Target, a YodL-like protein from Bacillota: MNGIQIKNNLILYYGNTAGYIDKGRAIVDPMFQNKELSAYLTENKGLELEWRNGTFSCLAEGKLDTEGNLQVLKRCRIHQLKPNTDIMMRFIGYDELTEQFGEPDPANYRIVYDGEVETNDLEELFAKFNLDDPPGYEGHSLSMSDIVELYDEGGSTFHYVDHRGFKEISFQPPEQELHQGPAMNM

Starting design, a 69-residue minibinder: GPLEEYLREYMEIIKEQREELTVKNFRLILKVLRRLRSSDMYSQKFKRVVDEGIEEVTKMLEEKIKELN

This is the structural model for those sequences.
Amino acid sequence: MNGIQIKNNLILYYGNTAGYIDKGRAIVDPMFQNKELSAYLTENKGLELEWRNGTFSCLAEGKLDTEGNLQVLKRCRIHQLKPNTDIMMRFIGYDELTEQFGEPDPANYRIVYDGEVETNDLEELFAKFNLDDPPGYEGHSLSMSDIVELYDEGGSTFHYVDHRGFKEISFQPPEQELHQGPAMNM
Amino acid sequence: GPLEEYLREYMEIIKEQREELTVKNFRLILKVLRRLRSSDMYSQKFKRVVDEGIEEVTKMLEEKIKELN
Repeated sequence: MNGIQIKNNLILYYGNTAGYIDKGRAIVDPMFQNKELSAYLTENKGLELEWRNGTFSCLAEGKLDTEGNLQVLKRCRIHQLKPNTDIMMRFIGYDELTEQFGEPDPANYRIVYDGEVETNDLEELFAKFNLDDPPGYEGHSLSMSDIVELYDEGGSTFHYVDHRGFKEISFQPPEQELHQGPAMNM
Repeated sequence: GPLEEYLREYMEIIKEQREELTVKNFRLILKVLRRLRSSDMYSQKFKRVVDEGIEEVTKMLEEKIKELN
């Protein structure tokens, strides 16, 4: 059984991540279906076995974490106020911004980062970009009044860094900046 | 760090614009600084710079209020 292992809830079949364990179930890609693997999982490990198409590709692409939770990793752009904007816009909360200046205006912002991230959790992203700037980051540390854009081939979502948490907003940066990522709705 | 420098720049610009800023503007600036100070998301080093800013803005606000009375 040296070629079959369970490590961190992942089922490894001769060096391939074939499946994962979810609440006593072994979810395994049918491309690995065979008697050796089935016996190992059901008889040796006592797991319920479910064959699920696409499991291998999801795990290989990082769309599932080690607990089998779906994780659709997105790309991230950080937008920050241009240096010459009204000083009253800096560090301001969303409610105060909209009261005094209206909705966030893309003309006041520039992209200071565009890259991959290891999480879609906004709080984790804030902690990372507030503490340690990744390569290619060209702004100040992430702070209140900045905008976090998460995007993939399906489009973008925009999140204003508020005094507590994030406010999802409608925000459409100039077209040339959008072409750095996936095309907007077609 | 870079965020402390950004905050110091913010404070210098406020000082440069103090004659143009209103009482309402200074009250909002204090609200902003107090939110930064109370947040768990920012370092103690940054918060020490925030504390300096709160003191400075408080004085500017007091002076602005006296000018109106």

The site combines helical target residues, including I87, M88, E96 and F126, with loops carrying R90, F91, H140 to M144, and H163. Binder helix 1 lays L3, Y6, L7, E9, Y10 and I13 across the target's I87, R90, F91, H140, S141 and S143. Helix 2 faces the target's M88, F91, E96 and H163, and the following loop puts the binder's M41 and Y42 against the target's F126. Below, residues numbered up to 69 are the binder's, and higher numbers are the target's.

All structures and outcomes here are computed predictions, with nothing measured at the bench. Each design mutates the running best, initially the starting design, and is compared with it.

## Design 1: Y6N+I13R

Y6N+I13R is expected to reduce affinity sharply. In helix 1, Y6 lies against the target's R90, F91 and H140, and I13 against I87. After mutation the binder has no reliable placement. Asparagine offers much less surface than tyrosine, and arginine brings charge to a hydrophobic contact, so either could be responsible. Both are dropped.

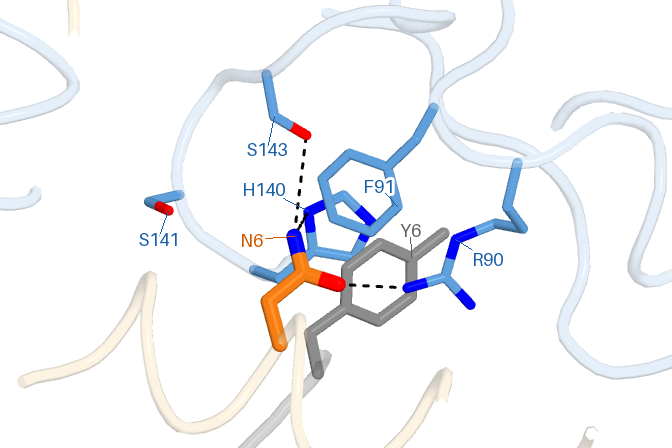
Y6N beside the target's R90, F91 and H140, with the old side chain gray, the new one orange and target residues blue. Each close-up shows one of several predicted models, with close polar atoms joined by dashes; the text goes by what most predictions agree on, which may be fewer bonds.

## Design 2: E9Y

E9Y alone is expected to reduce affinity greatly. E9, on helix 1, forms a salt bridge with the target's R90, and with tyrosine there the pose becomes uncertain. The carboxylate may help hold the arginine where the binder's Y6 and Y10 can pack against it. Glutamate stays.

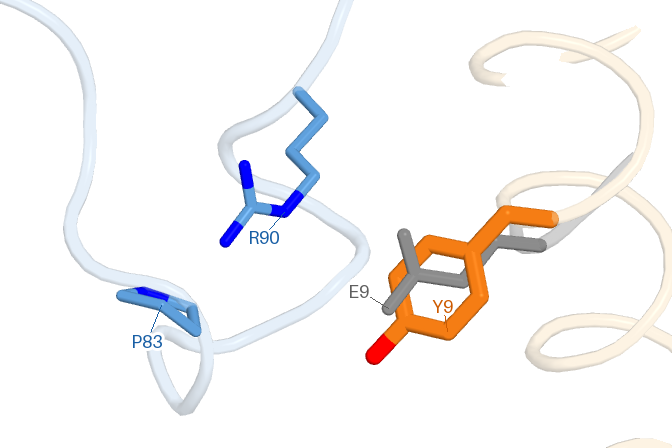
E9Y with the target's P83 and R90.

## Design 3: Y42L

With Y42L, affinity is expected to fall. From the loop after helix 2, Y42 packs against the target's F126 and S143 and hydrogen-bonds to the M144 backbone. Leucine makes no persistent contact, and the binder also loses M41 against F126 and L7 against F91. Shorter and without a hydroxyl, leucine probably cannot anchor this loop, and it is not kept.

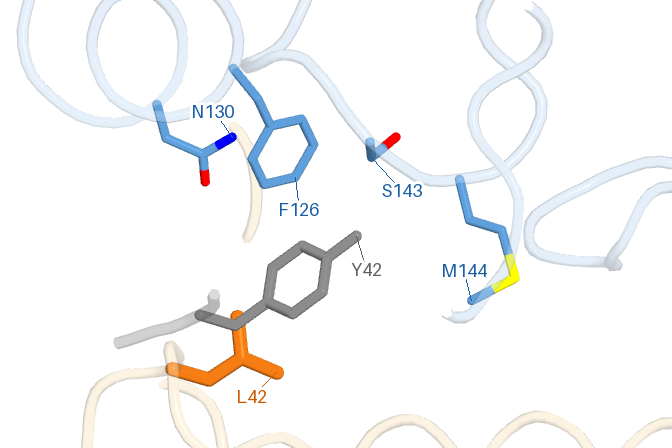
Y42L near the target's F126, N130, S143 and M144.

## Design 4: E9F+K31E+L36F

E9F+K31E+L36F is expected to reduce affinity. F9 rests against the target's R90 but cannot pair with its charge. On helix 2, K31E gives up the salt bridge to E96, while F36 touches F91 as leucine did. Hydrogen bonds appear from the L3 backbone to S141 and from Y6 to R90, but L7 leaves F91 and Y42 stops packing on F126 and S143.

The lost charge pairs are a plausible cause, though the mutations cannot be separated. A pose survives here, unlike with E9Y, so an aromatic at position 9 does not always abolish it. The starting design remains the running best.

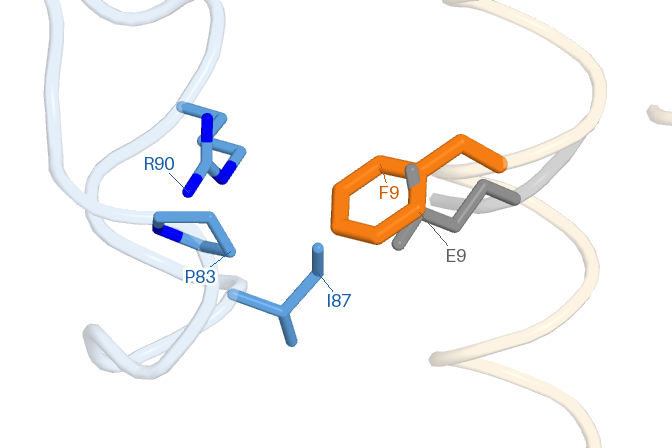
E9F alongside the target's P83, I87 and R90.

## Design 5: L28I+R35Y

The helix 2 pair L28I+R35Y is expected to lower affinity. L28 spans the target's M88 and E96, whereas the beta-branched isoleucine reaches only M88. Y35 keeps the arginine's packing against H163 but loses its salt bridge to E96. New hydrogen bonds from the binder's G1 backbone to D133 and G139 evidently do not compensate. Weaker engagement around E96 may matter, but neither mutation can be singled out, and neither is retained.

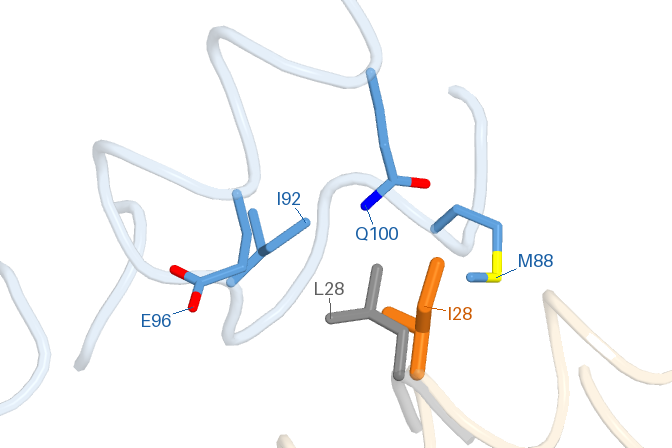
L28I among the target's M88, I92, E96 and Q100.

## Design 6: Y10D

For Y10D, the expectation is a large reduction in affinity. The ring of Y10, in helix 1, covers the target's I87, R90 and F91, and the aspartate variant finds no dependable pose. A negative charge near R90 might look attractive, but this patch seems to need broad nonpolar cover, which a short carboxylate cannot supply. Y10 stays.

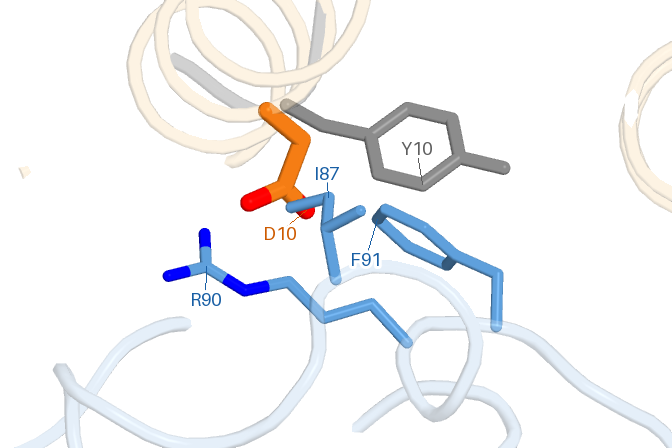
Y10D laid onto the earlier design's pose, with the target's I87, R90 and F91.

## Design 7: Y6F

Y6F is expected to reduce affinity steeply. Phenylalanine preserves the ring that meets the target's R90, F91 and H140, yet the binder no longer docks convincingly. Only the hydroxyl is missing, which suggests a polar role for it, although the starting contacts show only packing and do not explain so large an effect. The mutation is discarded.

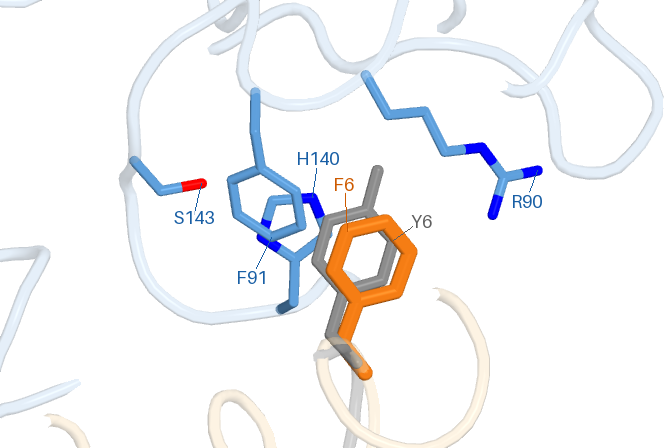
Y6F with the target's R90, F91, H140 and S143.

## Design 8: L3Y+Y42R

A large drop in affinity is expected from L3Y+Y42R. Near the start of helix 1, Y3 keeps leucine's contacts with the target's S141 and S143 and also reaches F91, while the binder's L7 loses F91. R42 merely grazes N130, giving up the tyrosine's packing and its hydrogen bond to M144. Given Y42L, position 42 is the likelier culprit, but L3Y may contribute. Neither goes forward.

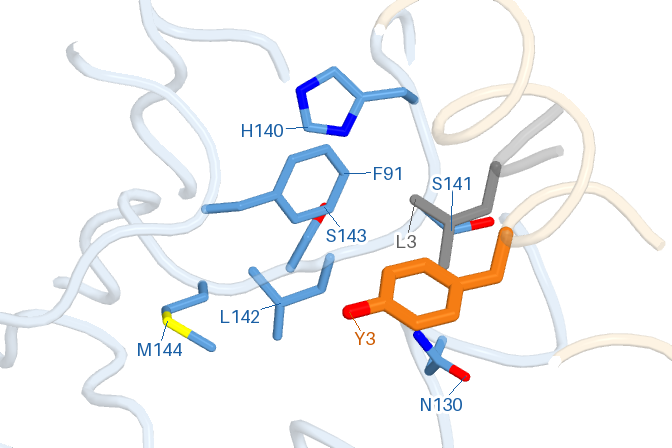
L3Y beside the target's F91, N130 and H140 to M144.

## Design 9: Y6W+Q17A

Y6W+Q17A is expected to reduce affinity substantially. Tryptophan still packs against the target's R90, F91 and H140, and even hydrogen-bonds to H140. Further along helix 1, alanine removes only the glancing contact of Q17 with I87. These contacts do not account for the outcome; the larger ring may fit less well, but Q17A cannot be excluded. Both are set aside.

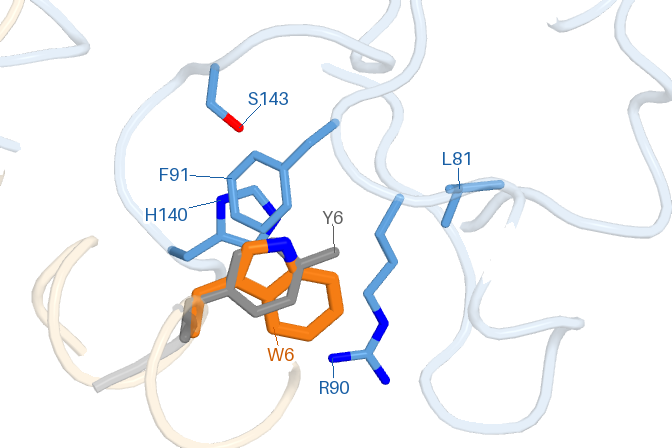
Y6W with the target's L81, R90, F91, H140 and S143.

## Design 10: Y6K+E9F

Affinity is expected to fall sharply with Y6K+E9F. The pair removes the ring packed against the target's R90, F91 and H140 along with the salt bridge to R90, and no trustworthy pose remains. Lysine would also put positive charge beside that arginine just as its acidic partner disappears. The running best is unchanged.

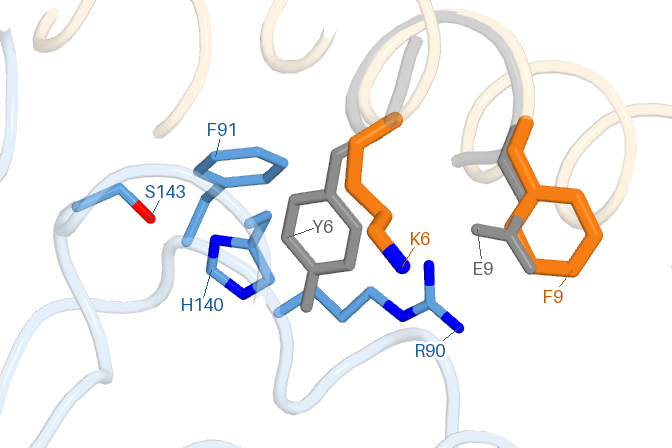
Y6K+E9F laid onto the earlier design's pose, near the target's R90, F91, H140 and S143.

## Design 11: D40P

D40P is expected to enhance affinity. Neither aspartate nor proline makes a lasting target contact from this loop position, so the contacts offer no explanation. Proline restricts the backbone and may preorganize the loop that presents M41 and Y42; removing a negative charge could also matter. This design becomes the running best.

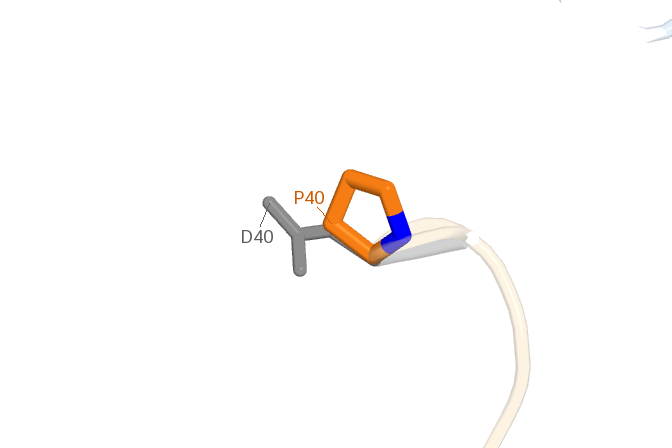
D40P, with no target residue close enough to be drawn.

## Design 12: P2A+Y6K+R35Q

P2A+Y6K+R35Q is expected to reduce affinity heavily. Beforehand, P2 only brushes the target's S141, Y6 sits against R90, F91 and H140, and R35 pairs with E96 and touches H163. Afterwards the binder cannot be placed with confidence. Y6K is the main suspect, given the other replacements of that tyrosine, though it is not isolated. The running best still carries only D40P.

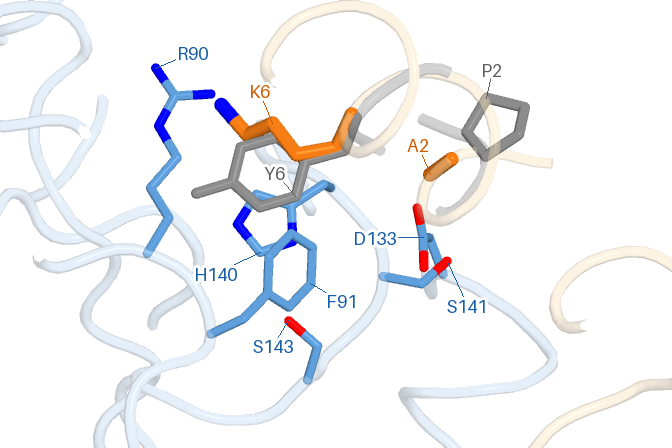
Y6K and P2A laid onto the earlier design's pose, with the target's R90, F91, D133, H140, S141 and S143.

## Design 13: G1M+L7M+R35H

An enhancement of affinity is expected for G1M+L7M+R35H. In the running best, the G1 backbone hydrogen-bonds to the target's D133, G139 and S141. M1 loses the D133 bond, keeps those to G139 and S141, and adds side-chain packing against H140. M7 touches F91 as leucine did. H35 gives up the E96 salt bridge but packs against M144 as well as H163, while the binder's K31 gains packing on E96.

The added packing may be the benefit, though no single mutation can take the credit. The salt bridge from position 35 is apparently dispensable in this setting. All three join D40P in the running best.

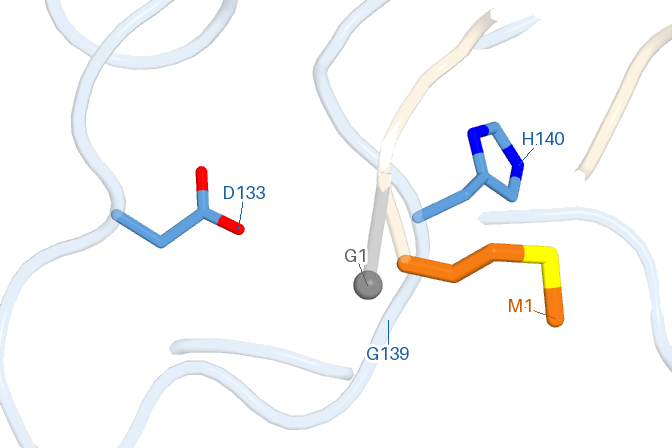
G1M next to the target's D133, G139 and H140.

## Design 14: H35D+L36I

H35D+L36I is expected to leave affinity about the same. D35 still touches the target's H163 but loses M144 and sits near the like charge of E96. I36 preserves leucine's contacts with F91 and M144. Further along the binder, the S38 backbone hydrogen-bonds to R164, S39 bonds to the H163 backbone, and M41 packs against R164. These gains may offset the repulsion. The running best keeps H35 and L36.

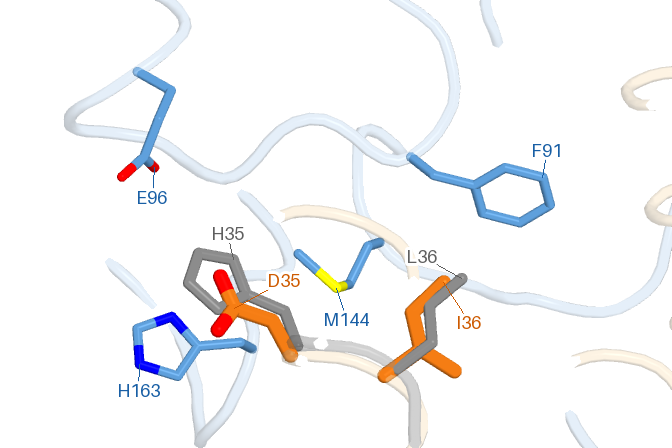
L36I and H35D with the target's F91, E96, M144 and H163.

## Design 15: Y6Q

Y6Q is expected to reduce affinity by a wide margin. In the running best, Y6 hydrogen-bonds to the target's R90 and H140 besides packing against them and F91. Glutamine retains only the H140 packing, and the binder's L3 loses S143. New contacts from S39 to the H163 backbone and from M41 to R164 do not make up for this. Together with Y6F, this suggests the site needs both ring and hydroxyl, in tyrosine's geometry. Y6 is retained.

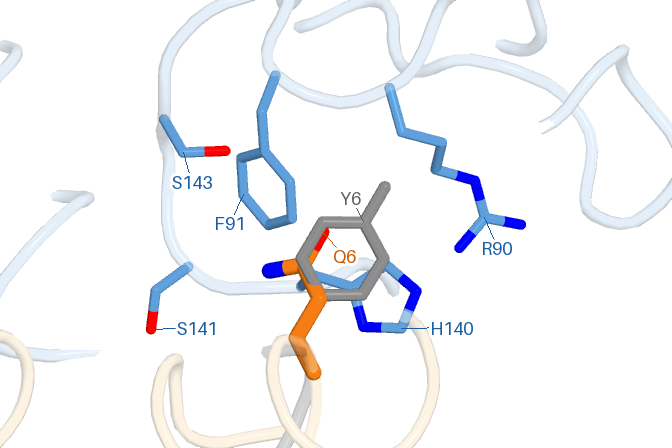
Y6Q among the target's R90, F91, H140, S141 and S143.

## Design 16: M1F+Y10Q

With M1F+Y10Q, a severe reduction in affinity is expected. M1 holds the target's G139 and S141 through its backbone and leans on H140, while Y10 covers I87, R90 and F91. The variant has no well-defined pose. As with Y10D, a polar side chain probably cannot replace that ring, though the effect of M1F alone is unknown. Neither is adopted.

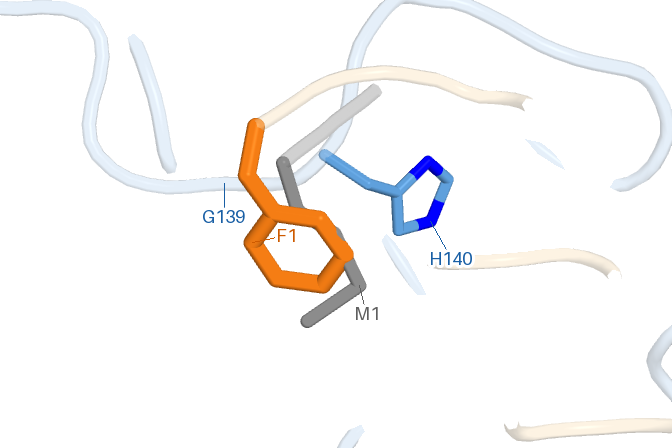
M1F beside the target's G139 and H140.

## Design 17: V32S+S39N

V32S+S39N is expected to enhance affinity. In helix 2, V32 packs against the target's F91 and I92, and serine trades this for a hydrogen bond to the F91 backbone. In the loop, S39 only skims H163, whereas the longer asparagine hydrogen-bonds to its backbone. The binder's M41 also gains packing on A127, and Y42 on N130. Satisfying the target's backbone groups may seat the helix and loop better, though the two contributions cannot be separated. Both enter the running best.

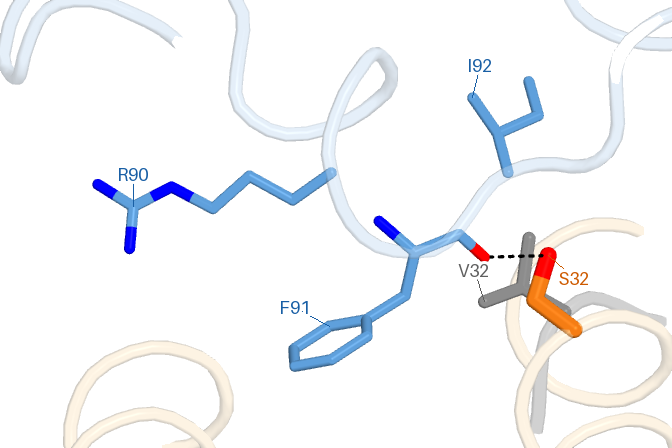
V32S with the target's R90, F91 and I92.

## The best design

Design 17 is the best overall, carrying G1M+L7M+V32S+R35H+S39N+D40P. Its interface is confidently predicted, and its affinity is expected to be greatly enhanced over the start.

Its sequence: MPLEEYMREYMEIIKEQREELTVKNFRLILKSLRHLRSNPMYSQKFKRVVDEGIEEVTKMLEEKIKELN

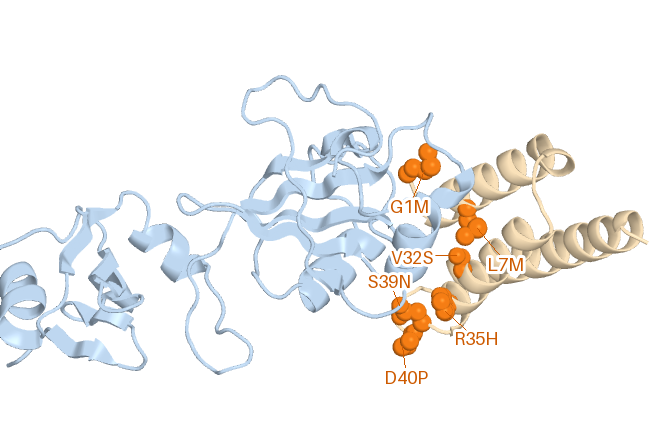
The whole final complex, with the target pale blue, the binder pale orange and side chains that differ from the start as orange spheres.

## What this target wants

The predictions favor a binder built around the target's R90 and F91: tyrosine at 6 reaching to H140, tyrosine at 10 extending to I87, and glutamate at 9 pairing with R90. Tyrosine at 42 provides another anchor, against F126 and the M144 backbone. Around these, the favored design has nonpolar side chains at 1, 3, 7, 13, 28, 29, 36 and 41, and lysine at 31 facing the target's E96.

The room for change lies at the N-terminus, along helix 2 and in the following loop. Proline at 40 is favored on its own. Methionines at 1 and 7 with histidine at 35 are favored as a group, as are serine at 32 and asparagine at 39, which bond to the target's backbone.

The predictions argue against replacing Y6, even with phenylalanine, putting small or polar residues at 10, swapping E9 for an aromatic, or removing the tyrosine at 42. New contacts elsewhere do not make up for losing these anchors in any design tried.